Antibody edits against the BRCT domain of Drosophila replication factor C subunit 1

Target: GSPDCLSGLTFVVTGVLESMEREEAESVIKEYGGKVMTVVGKKLKYLVVGEEAGPKKLAVAEELNIPILSEDGLFDLIREKSGIAKQVKEE

Starting Fv, with heavy (HC) and light (LC) chains each numbered sequentially: VH: QVQLVQSGAEVKKPGSSVKVSCKASGYNFDDSVISWVRQAPGQGLEWIGGINVYVNQANYNAKFQGRVTITVDKSTTTAYMELSSLRSEDTAVYFCARIDPDSEKYAMDVWGQGTTVTVSS VL: DIQMTQSPSSLSASVGDRVTITCKASQSISDNLAWYQQKPGKAPKFLIYAASTLESGVPDRFSGSGSGTDFTLTISSLQPEDFATYFCQQYKDEPATFGQGTKLEIK

Predicted structure:
Amino acid sequence: GSPDCLSGLTFVVTGVLESMEREEAESVIKEYGGKVMTVVGKKLKYLVVGEEAGPKKLAVAEELNIPILSEDGLFDLIREKSGIAKQVKEE
Amino acid sequence: QVQLVQSGAEVKKPGSSVKVSCKASGYNFDDSVISWVRQAPGQGLEWIGGINVYVNQANYNAKFQGRVTITVDKSTTTAYMELSSLRSEDTAVYFCARIDPDSEKYAMDVWGQGTTVTVSS
Amino acid sequence: DIQMTQSPSSLSASVGDRVTITCKASQSISDNLAWYQQKPGKAPKFLIYAASTLESGVPDRFSGSGSGTDFTLTISSLQPEDFATYFCQQYKDEPATFGQGTKLEIK
Repeated sequence: GSPDCLSGLTFVVTGVLESMEREEAESVIKEYGGKVMTVVGKKLKYLVVGEEAGPKKLAVAEELNIPILSEDGLFDLIREKSGIAKQVKEE
Repeated sequence: QVQLVQSGAEVKKPGSSVKVSCKASGYNFDDSVISWVRQAPGQGLEWIGGINVYVNQANYNAKFQGRVTITVDKSTTTAYMELSSLRSEDTAVYFCARIDPDSEKYAMDVWGQGTTVTVSS
Repeated sequence: DIQMTQSPSSLSASVGDRVTITCKASQSISDNLAWYQQKPGKAPKFLIYAASTLESGVPDRFSGSGSGTDFTLTISSLQPEDFATYFCQQYKDEPATFGQGTKLEIK
């Protein structure tokens, strides 16, 4: 995707992801211009959730109506923001 | 101006409790985390716990679980830390500090002036 | 708990010297590291987050580096006002933990 397609978006990653370590997912977010946070705040754009995600983070996200993404959801978001979703289907 | 102002010094006997206040001003208190850190004489910094003000949810260092209670009063924009069953090794300066959870810098960016608690028999 | 180990415990240096302080984590913390400056009788002052990003208003003679477990704070040209104790802090996981501090003495 586009190298800045996540610019202006903030993310928290919690739990165990299917295909990568949490730190790898955070690096991907940063590579595409997104910002990684460690606490779920009111202005957070997305919570990326894997298996056994922290229950306190999930509870705060629900209270604040923060959208939740799976690992696949994160990659779909990258494709959509970069404008590549219709051109290349490598899933 | 973002500011945290703490209550004054306390002298306590072993076995008693202390409750330190931390009054916040100059920012939206409800959208913050208030963290408590202590520093014994000549020692480093030790995290006691913190509270997410908006959801009123406290988290504690396991070392202090059962002896510490952290609360907030949103109407007065004040956080409190109460430490019970005091011992001489609890003698320290107690600090409150703010964390803005919506900032990319998840760090204690504003600190109170500190409250000296002396536990002596 | 993630332990943070600083070295040296104390350091003497002259105005104009380059000073380096290190901080090691007992496990990877990625770049979730902050540095603080504390002068006697005062609260800590926030200097650096994300291992290398300076807080607004911090002089650019301060710099931070590192990722994973090994981190460094550097003061490129020591000034008299830099006399203080410096602490690192990890914010990867709770409980937040600090290094034991490095006391920097000018002389």

All structures and outcomes here are computed predictions, not measurements.

Problem 1. The start, our first reference, has no reliable pose to read contacts from. A colleague expects HC P101K/D102F/E104S, in CDR-H3, to bind more poorly. Do you agree?

Solution. Yes, predicted binding is weaker. The mutant cannot be placed reliably either, so contacts offer no explanation.

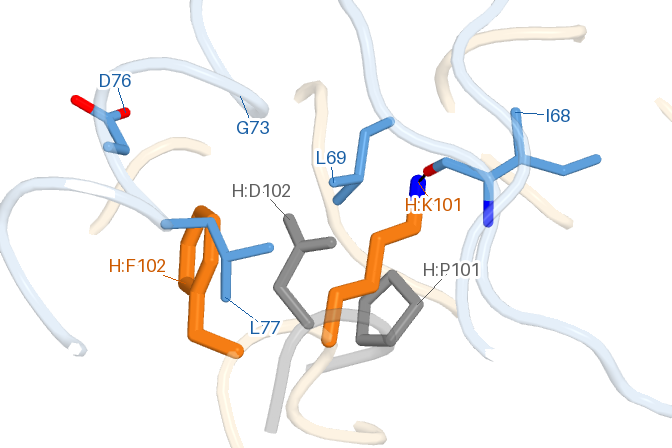
HC D102F and P101K near target I68, L69, G73, D76 and L77, with the old binder overlaid on the new pose (old side chains gray, new orange, target blue). In every panel, a dashed line is a polar contact in that particular model; some don't hold up in repeat predictions, and the text doesn't count them.

Problem 2. HC D31P/HC D102N/LC D31R alters CDR-H1, H3 and L1, again with contacts unknown. Is it positive, negative or null for predicted affinity?

Solution. Negative, most likely. The pose remains uncertain, as does the cause, and the start stays the reference.

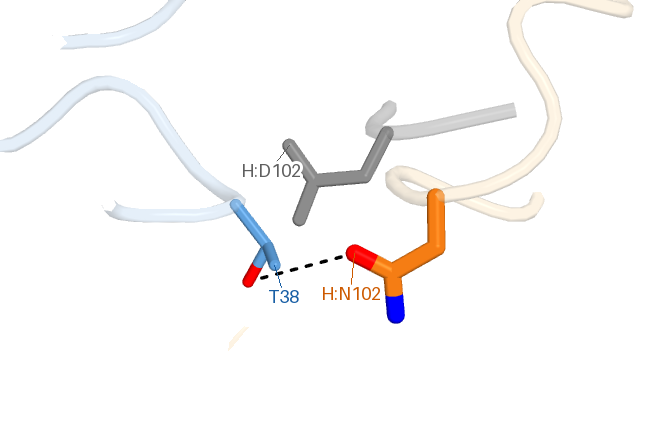
HC D102N near target T38, with the old binder overlaid on the new pose.

Problem 3. HC Y106Q replaces a CDR-H3 tyrosine whose contacts are unknown. What is its predicted effect?

Solution. Positive, and by a wide margin, making this the reference. A defined pose appears, with HC Q106 resting against target M37 and hydrogen bonding to the backbone of T38 and V39. An amide can both donate and accept hydrogen bonds, which probably suits this exposed backbone.

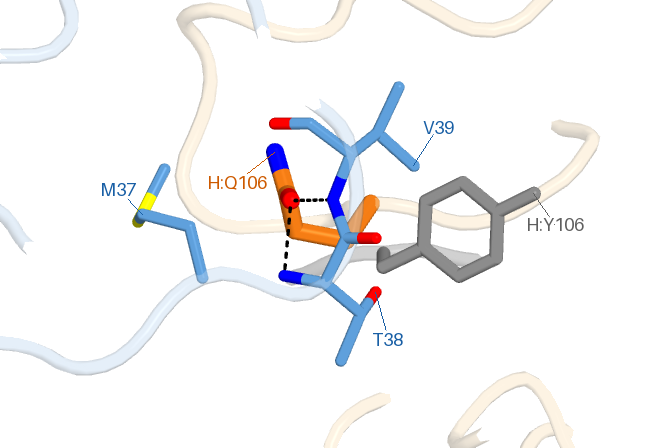
HC Y106Q with target M37, T38 and V39.

Problem 4. HC V55 (CDR-H2) touches target V60, E63 and L64, HC D102 contacts target G41 to K43, and LC D93 (CDR-L3) forms a salt bridge with target R22. Is HC V55I/HC D102N/LC D93E likely to strengthen binding?

Solution. No, it is predicted to weaken it. HC N102 keeps its contacts, but HC I55 loses target L64 and LC E93 only grazes R22. Some contacts form elsewhere, while HC D31 loses its bridge to target K42 and HC N52 its bond to V40. The lost charge pairs may matter, though no edit is isolated.

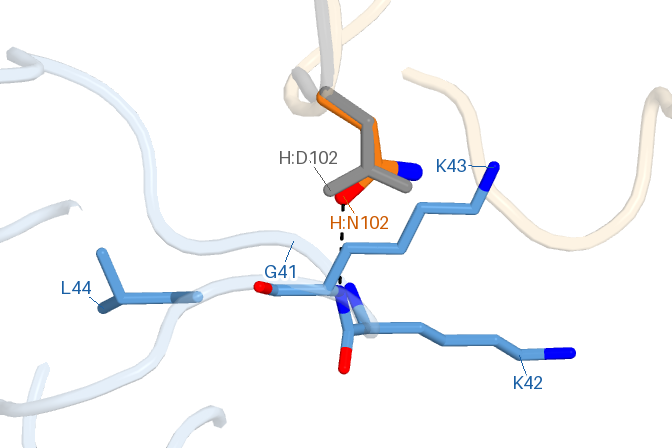
HC D102N with target G41 to L44.

Problem 5. HC Q106 touches target M37 and bonds to the T38 and V39 backbone. Would you tag HC Q106H better, worse or tie?

Solution. Worse, by a large predicted margin. Histidine keeps target M37 and a hydrogen bond to T38, but loses both backbone bonds. Its ring probably cannot reproduce the amide's geometry.

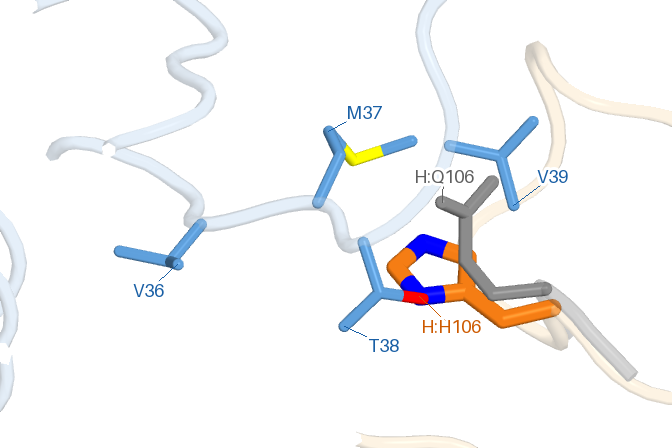
HC Q106H with target V36 to V39.

Problem 6. LC S28, in CDR-L1, hydrogen bonds to target E23. Is binding preserved, improved or reduced after LC S28H?

Solution. Preserved in the prediction, and the reference stands. Histidine leans against target E23 instead, apparently an even trade.

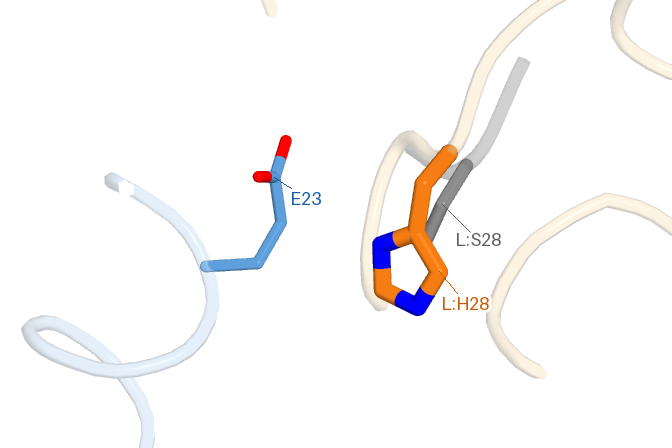
LC S28H with target E23.

Problem 7. HC Q57, in CDR-H2, touches target V60. Is your colleague right to expect poorer binding from HC Q57I?

Solution. No, predicted binding is stronger, and this mutant becomes the reference. Isoleucine covers target A59, V60 and E63, while HC N52 gains contact with V60 and HC Q106 with V39. A branched hydrocarbon probably suits this largely nonpolar helix face better than an amide does.

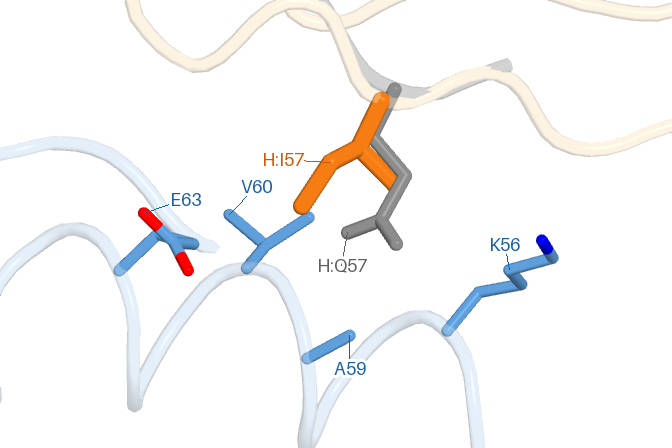
HC Q57I with target K56, A59, V60 and E63.

Problem 8. HC N52 (CDR-H2) bonds to the target V40 backbone and touches V60, HC P101 lies against target V39 and G41, and HC Q106 holds target M37 to V39. Would you rate HC N52I/P101R/Q106A positive, negative or null?

Solution. Strongly negative for predicted affinity. The binder no longer has a reliable pose. Removing two amides that bond to backbone is a plausible cause, but the proline edit may contribute too.

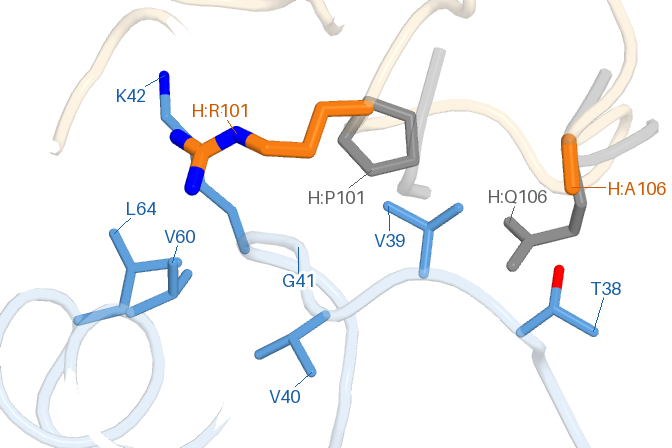
HC P101R and Q106A with target T38 to K42, V60 and L64.

Problem 9. HC N59, in CDR-H2, rests against target K56. What is the effect of HC N59W?

Solution. Neutral, as modelled, so asparagine stays. Tryptophan meets the same lysine, and its extra bulk seems to find no further partner.

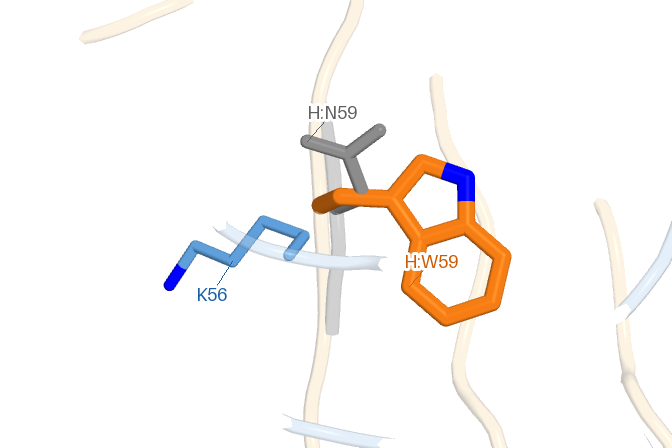
HC N59W with target K56.

Problem 10. HC D31 forms a salt bridge with target K42, HC D102 touches target G41 and bonds to the K42 and K43 backbone, and LC S28 bonds to target E23. Is HC D31W/HC D102Q/LC S28N likely to strengthen binding?

Solution. No, weaker binding is predicted. HC W31 and LC N28 touch their partners without the polar bonds, and HC Q102 holds only target K43. Losing two negative charges beside two lysines probably hurts, though the edits cannot be separated.

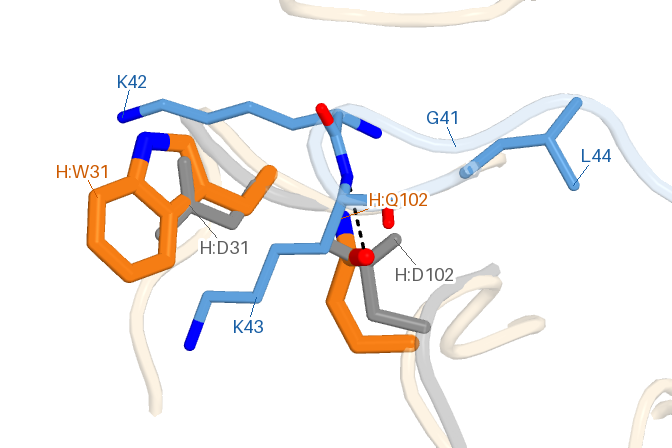
HC D102Q and D31W with target G41 to L44.

Problem 11. HC Q106 touches target M37 and V39 and makes its two backbone bonds. Is HC Q106F better, worse or a tie?

Solution. Far worse in the prediction. Phenylalanine only brushes target T38 and V39. HC E104 gains contact with target K35, but links elsewhere to V60, K30 and T38 disappear. The ring cannot replace the amide's hydrogen bonds, which likely unsettles the wider interface.

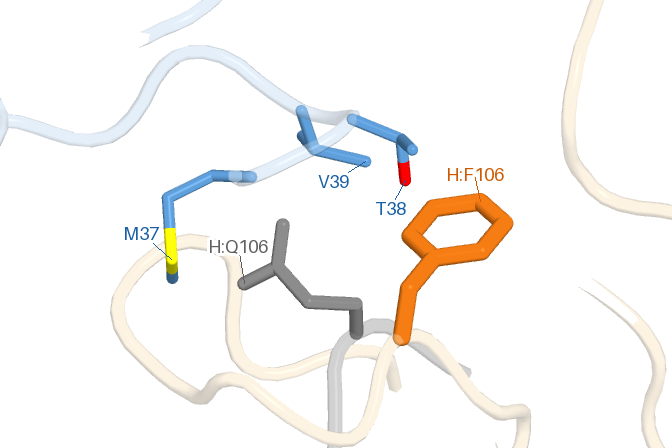
HC Q106F with target M37, T38 and V39.

Problem 12. HC D31 lies against target K42 and pairs with its charge. Does HC D31K preserve, improve or reduce binding?

Solution. It reduces predicted binding. The salt bridge is gone and the new lysine sits near target K43, so repulsion probably replaces attraction.

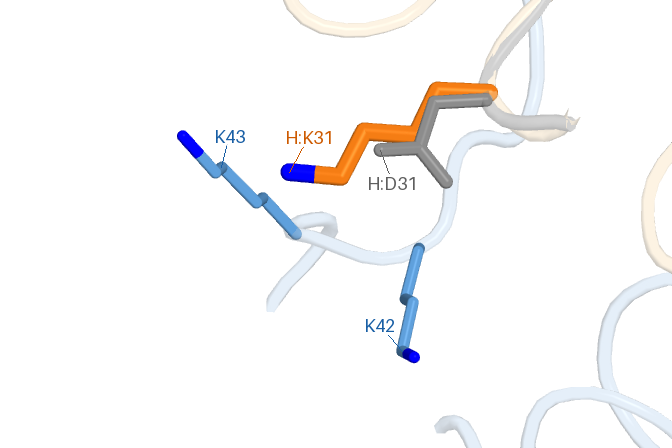
HC D31K with target K42 and K43.

Problem 13. HC Q106Y puts the starting tyrosine back where glutamine contacts target M37, T38 and V39. Your colleague expects poorer binding. What is your opinion?

Solution. The prediction agrees, and the drop is large. Tyrosine keeps only target M37, and other binder residues lose packing against K42, V60 and T38. Even with a hydroxyl, a ring seems unable to satisfy this backbone.

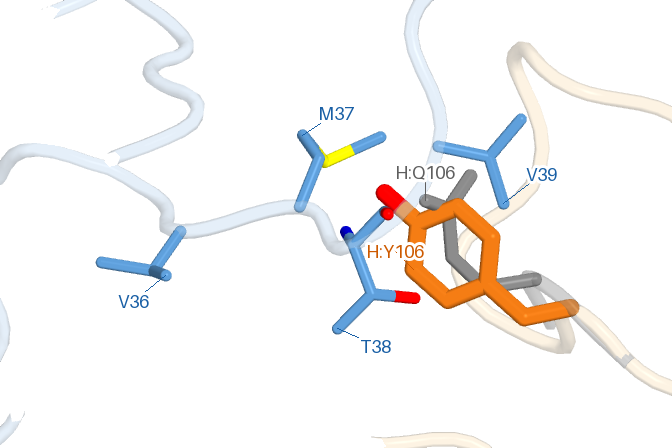
HC Q106Y with target V36 to V39.

Problem 14. HC Y54, in CDR-H2, sits against target L64. Is HC Y54F positive, negative or null for predicted affinity?

Solution. Null, most likely, and tyrosine stays. Phenylalanine makes the same contact, suggesting that the ring is what counts in this reference.

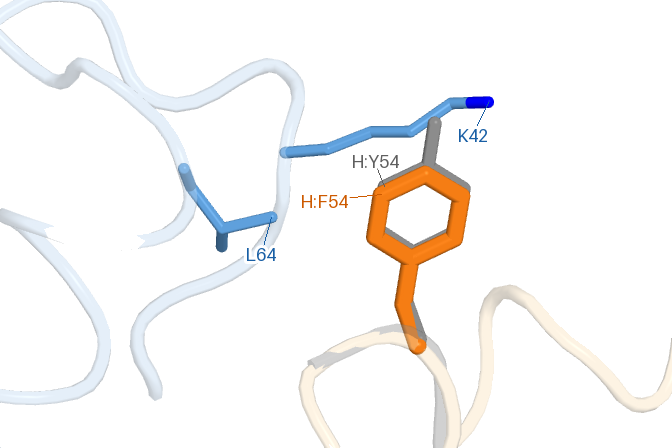
HC Y54F with target K42 and L64.

Problem 15. HC N52 contacts target V40 and V60, and HC N56 (CDR-H2) has no consistent partner. LC K92 (CDR-L3) forms a salt bridge with target E26, close to the positive R22. What does HC N52Y/HC N56D/LC K92R do to binding?

Solution. The predicted effect is positive, and this becomes the reference. HC Y52 keeps target V60 but gives up the V40 backbone bond, which HC Y54 now makes. HC D56 still has no partner. LC R92 keeps the bridge and, despite their like charges, lies against target R22 and bonds to it through its own backbone.

Elsewhere, HC D30 gains a bridge to target K42, while HC D31 and HC D102 lose some contact with that loop. The gain may come from either chain, and no single edit can be credited.

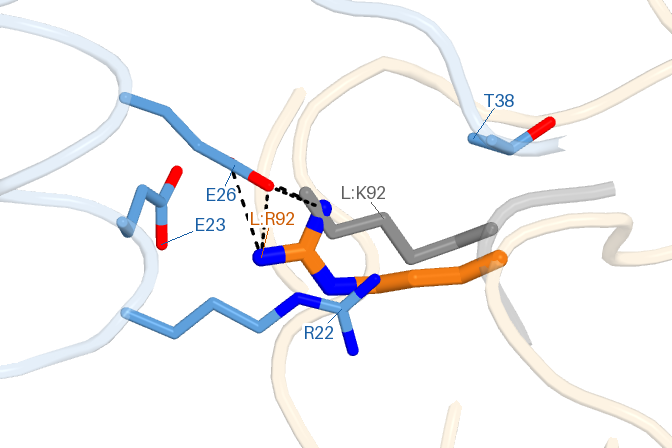
LC K92R with target R22, E23, E26 and T38.

Problem 16. LC Y91, in CDR-L3, bonds through its backbone to target T38. Is LC Y91N likely to strengthen binding?

Solution. No, it is predicted to be neutral, and the reference stands. The bond survives, and LC S30 gains contact with target E23. A bond made by the backbone probably depends little on the side chain.

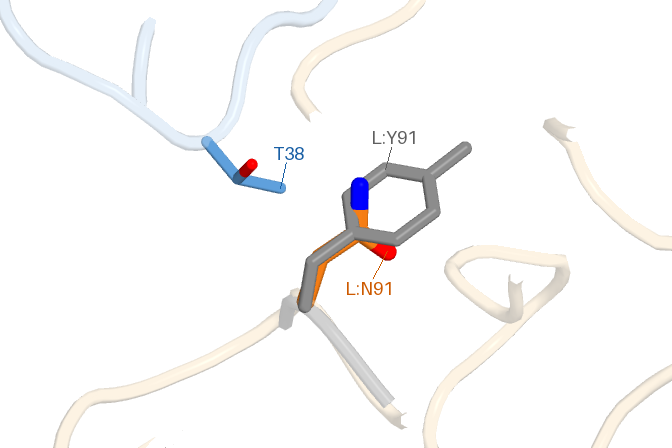
LC Y91N with target T38.

Problem 17. HC V33 (CDR-H1) and HC I99 (CDR-H3) scarcely reach target V39, while HC Y52 touches target V60. Would you tag HC V33M/Y52W/I99W better, worse or tie?

Solution. Worse, as computed. All three larger residues reach target V39, HC W52 adds K56 and a V40 backbone bond, and HC D102 regains G41 and K42. However, HC Q106 loses its packing and backbone bond at target V39 while adding a bond to T38, and HC Y54 loses packing against V40. The added bulk may crowd the glutamine, so more contact need not mean a better fit.

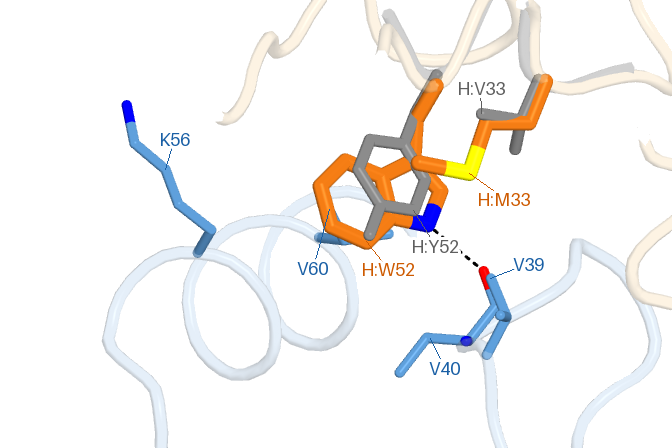
HC Y52W and V33M with target V39, V40, K56 and V60.

The best design overall is mutant 15, predicted to bind far better than the start. It carries HC N52Y/N56D/Q57I/Y106Q and LC K92R.

Its sequence: VH: QVQLVQSGAEVKKPGSSVKVSCKASGYNFDDSVISWVRQAPGQGLEWIGGIYVYVDIANYNAKFQGRVTITVDKSTTTAYMELSSLRSEDTAVYFCARIDPDSEKQAMDVWGQGTTVTVSS VL: DIQMTQSPSSLSASVGDRVTITCKASQSISDNLAWYQQKPGKAPKFLIYAASTLESGVPDRFSGSGSGTDFTLTISSLQPEDFATYFCQQYRDEPATFGQGTKLEIK

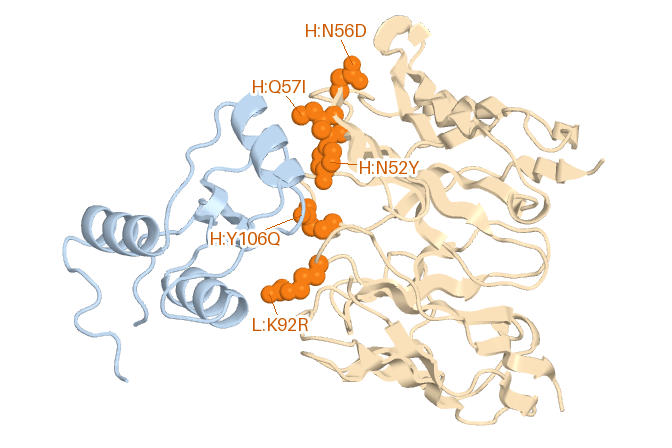
The final complex, with the target pale blue, the binder pale orange and side chains that differ from the start as orange spheres.

Above all, the predictions favor glutamine at HC 106, where an amide can bond to the backbone of target T38 and V39. Against the target helix bearing A59, V60 and L64, they favor nonpolar or aromatic side chains, supplied by HC Y52, Y54, V55 and I57. Beside target K42 and K43 they favor acids, as in HC D30, D31 and D102, with the clearest evidence at HC 31. LC R92 and D93 add charge pairs, the first with target E26 and the second with R22 and K57.

HC 59, LC 28 and LC 91 each tolerate the single edit tried, without gain. The predictions argue against rings at HC 106 and positive charge at HC 31 and, less certainly, against crowding target V39 with several bulky side chains.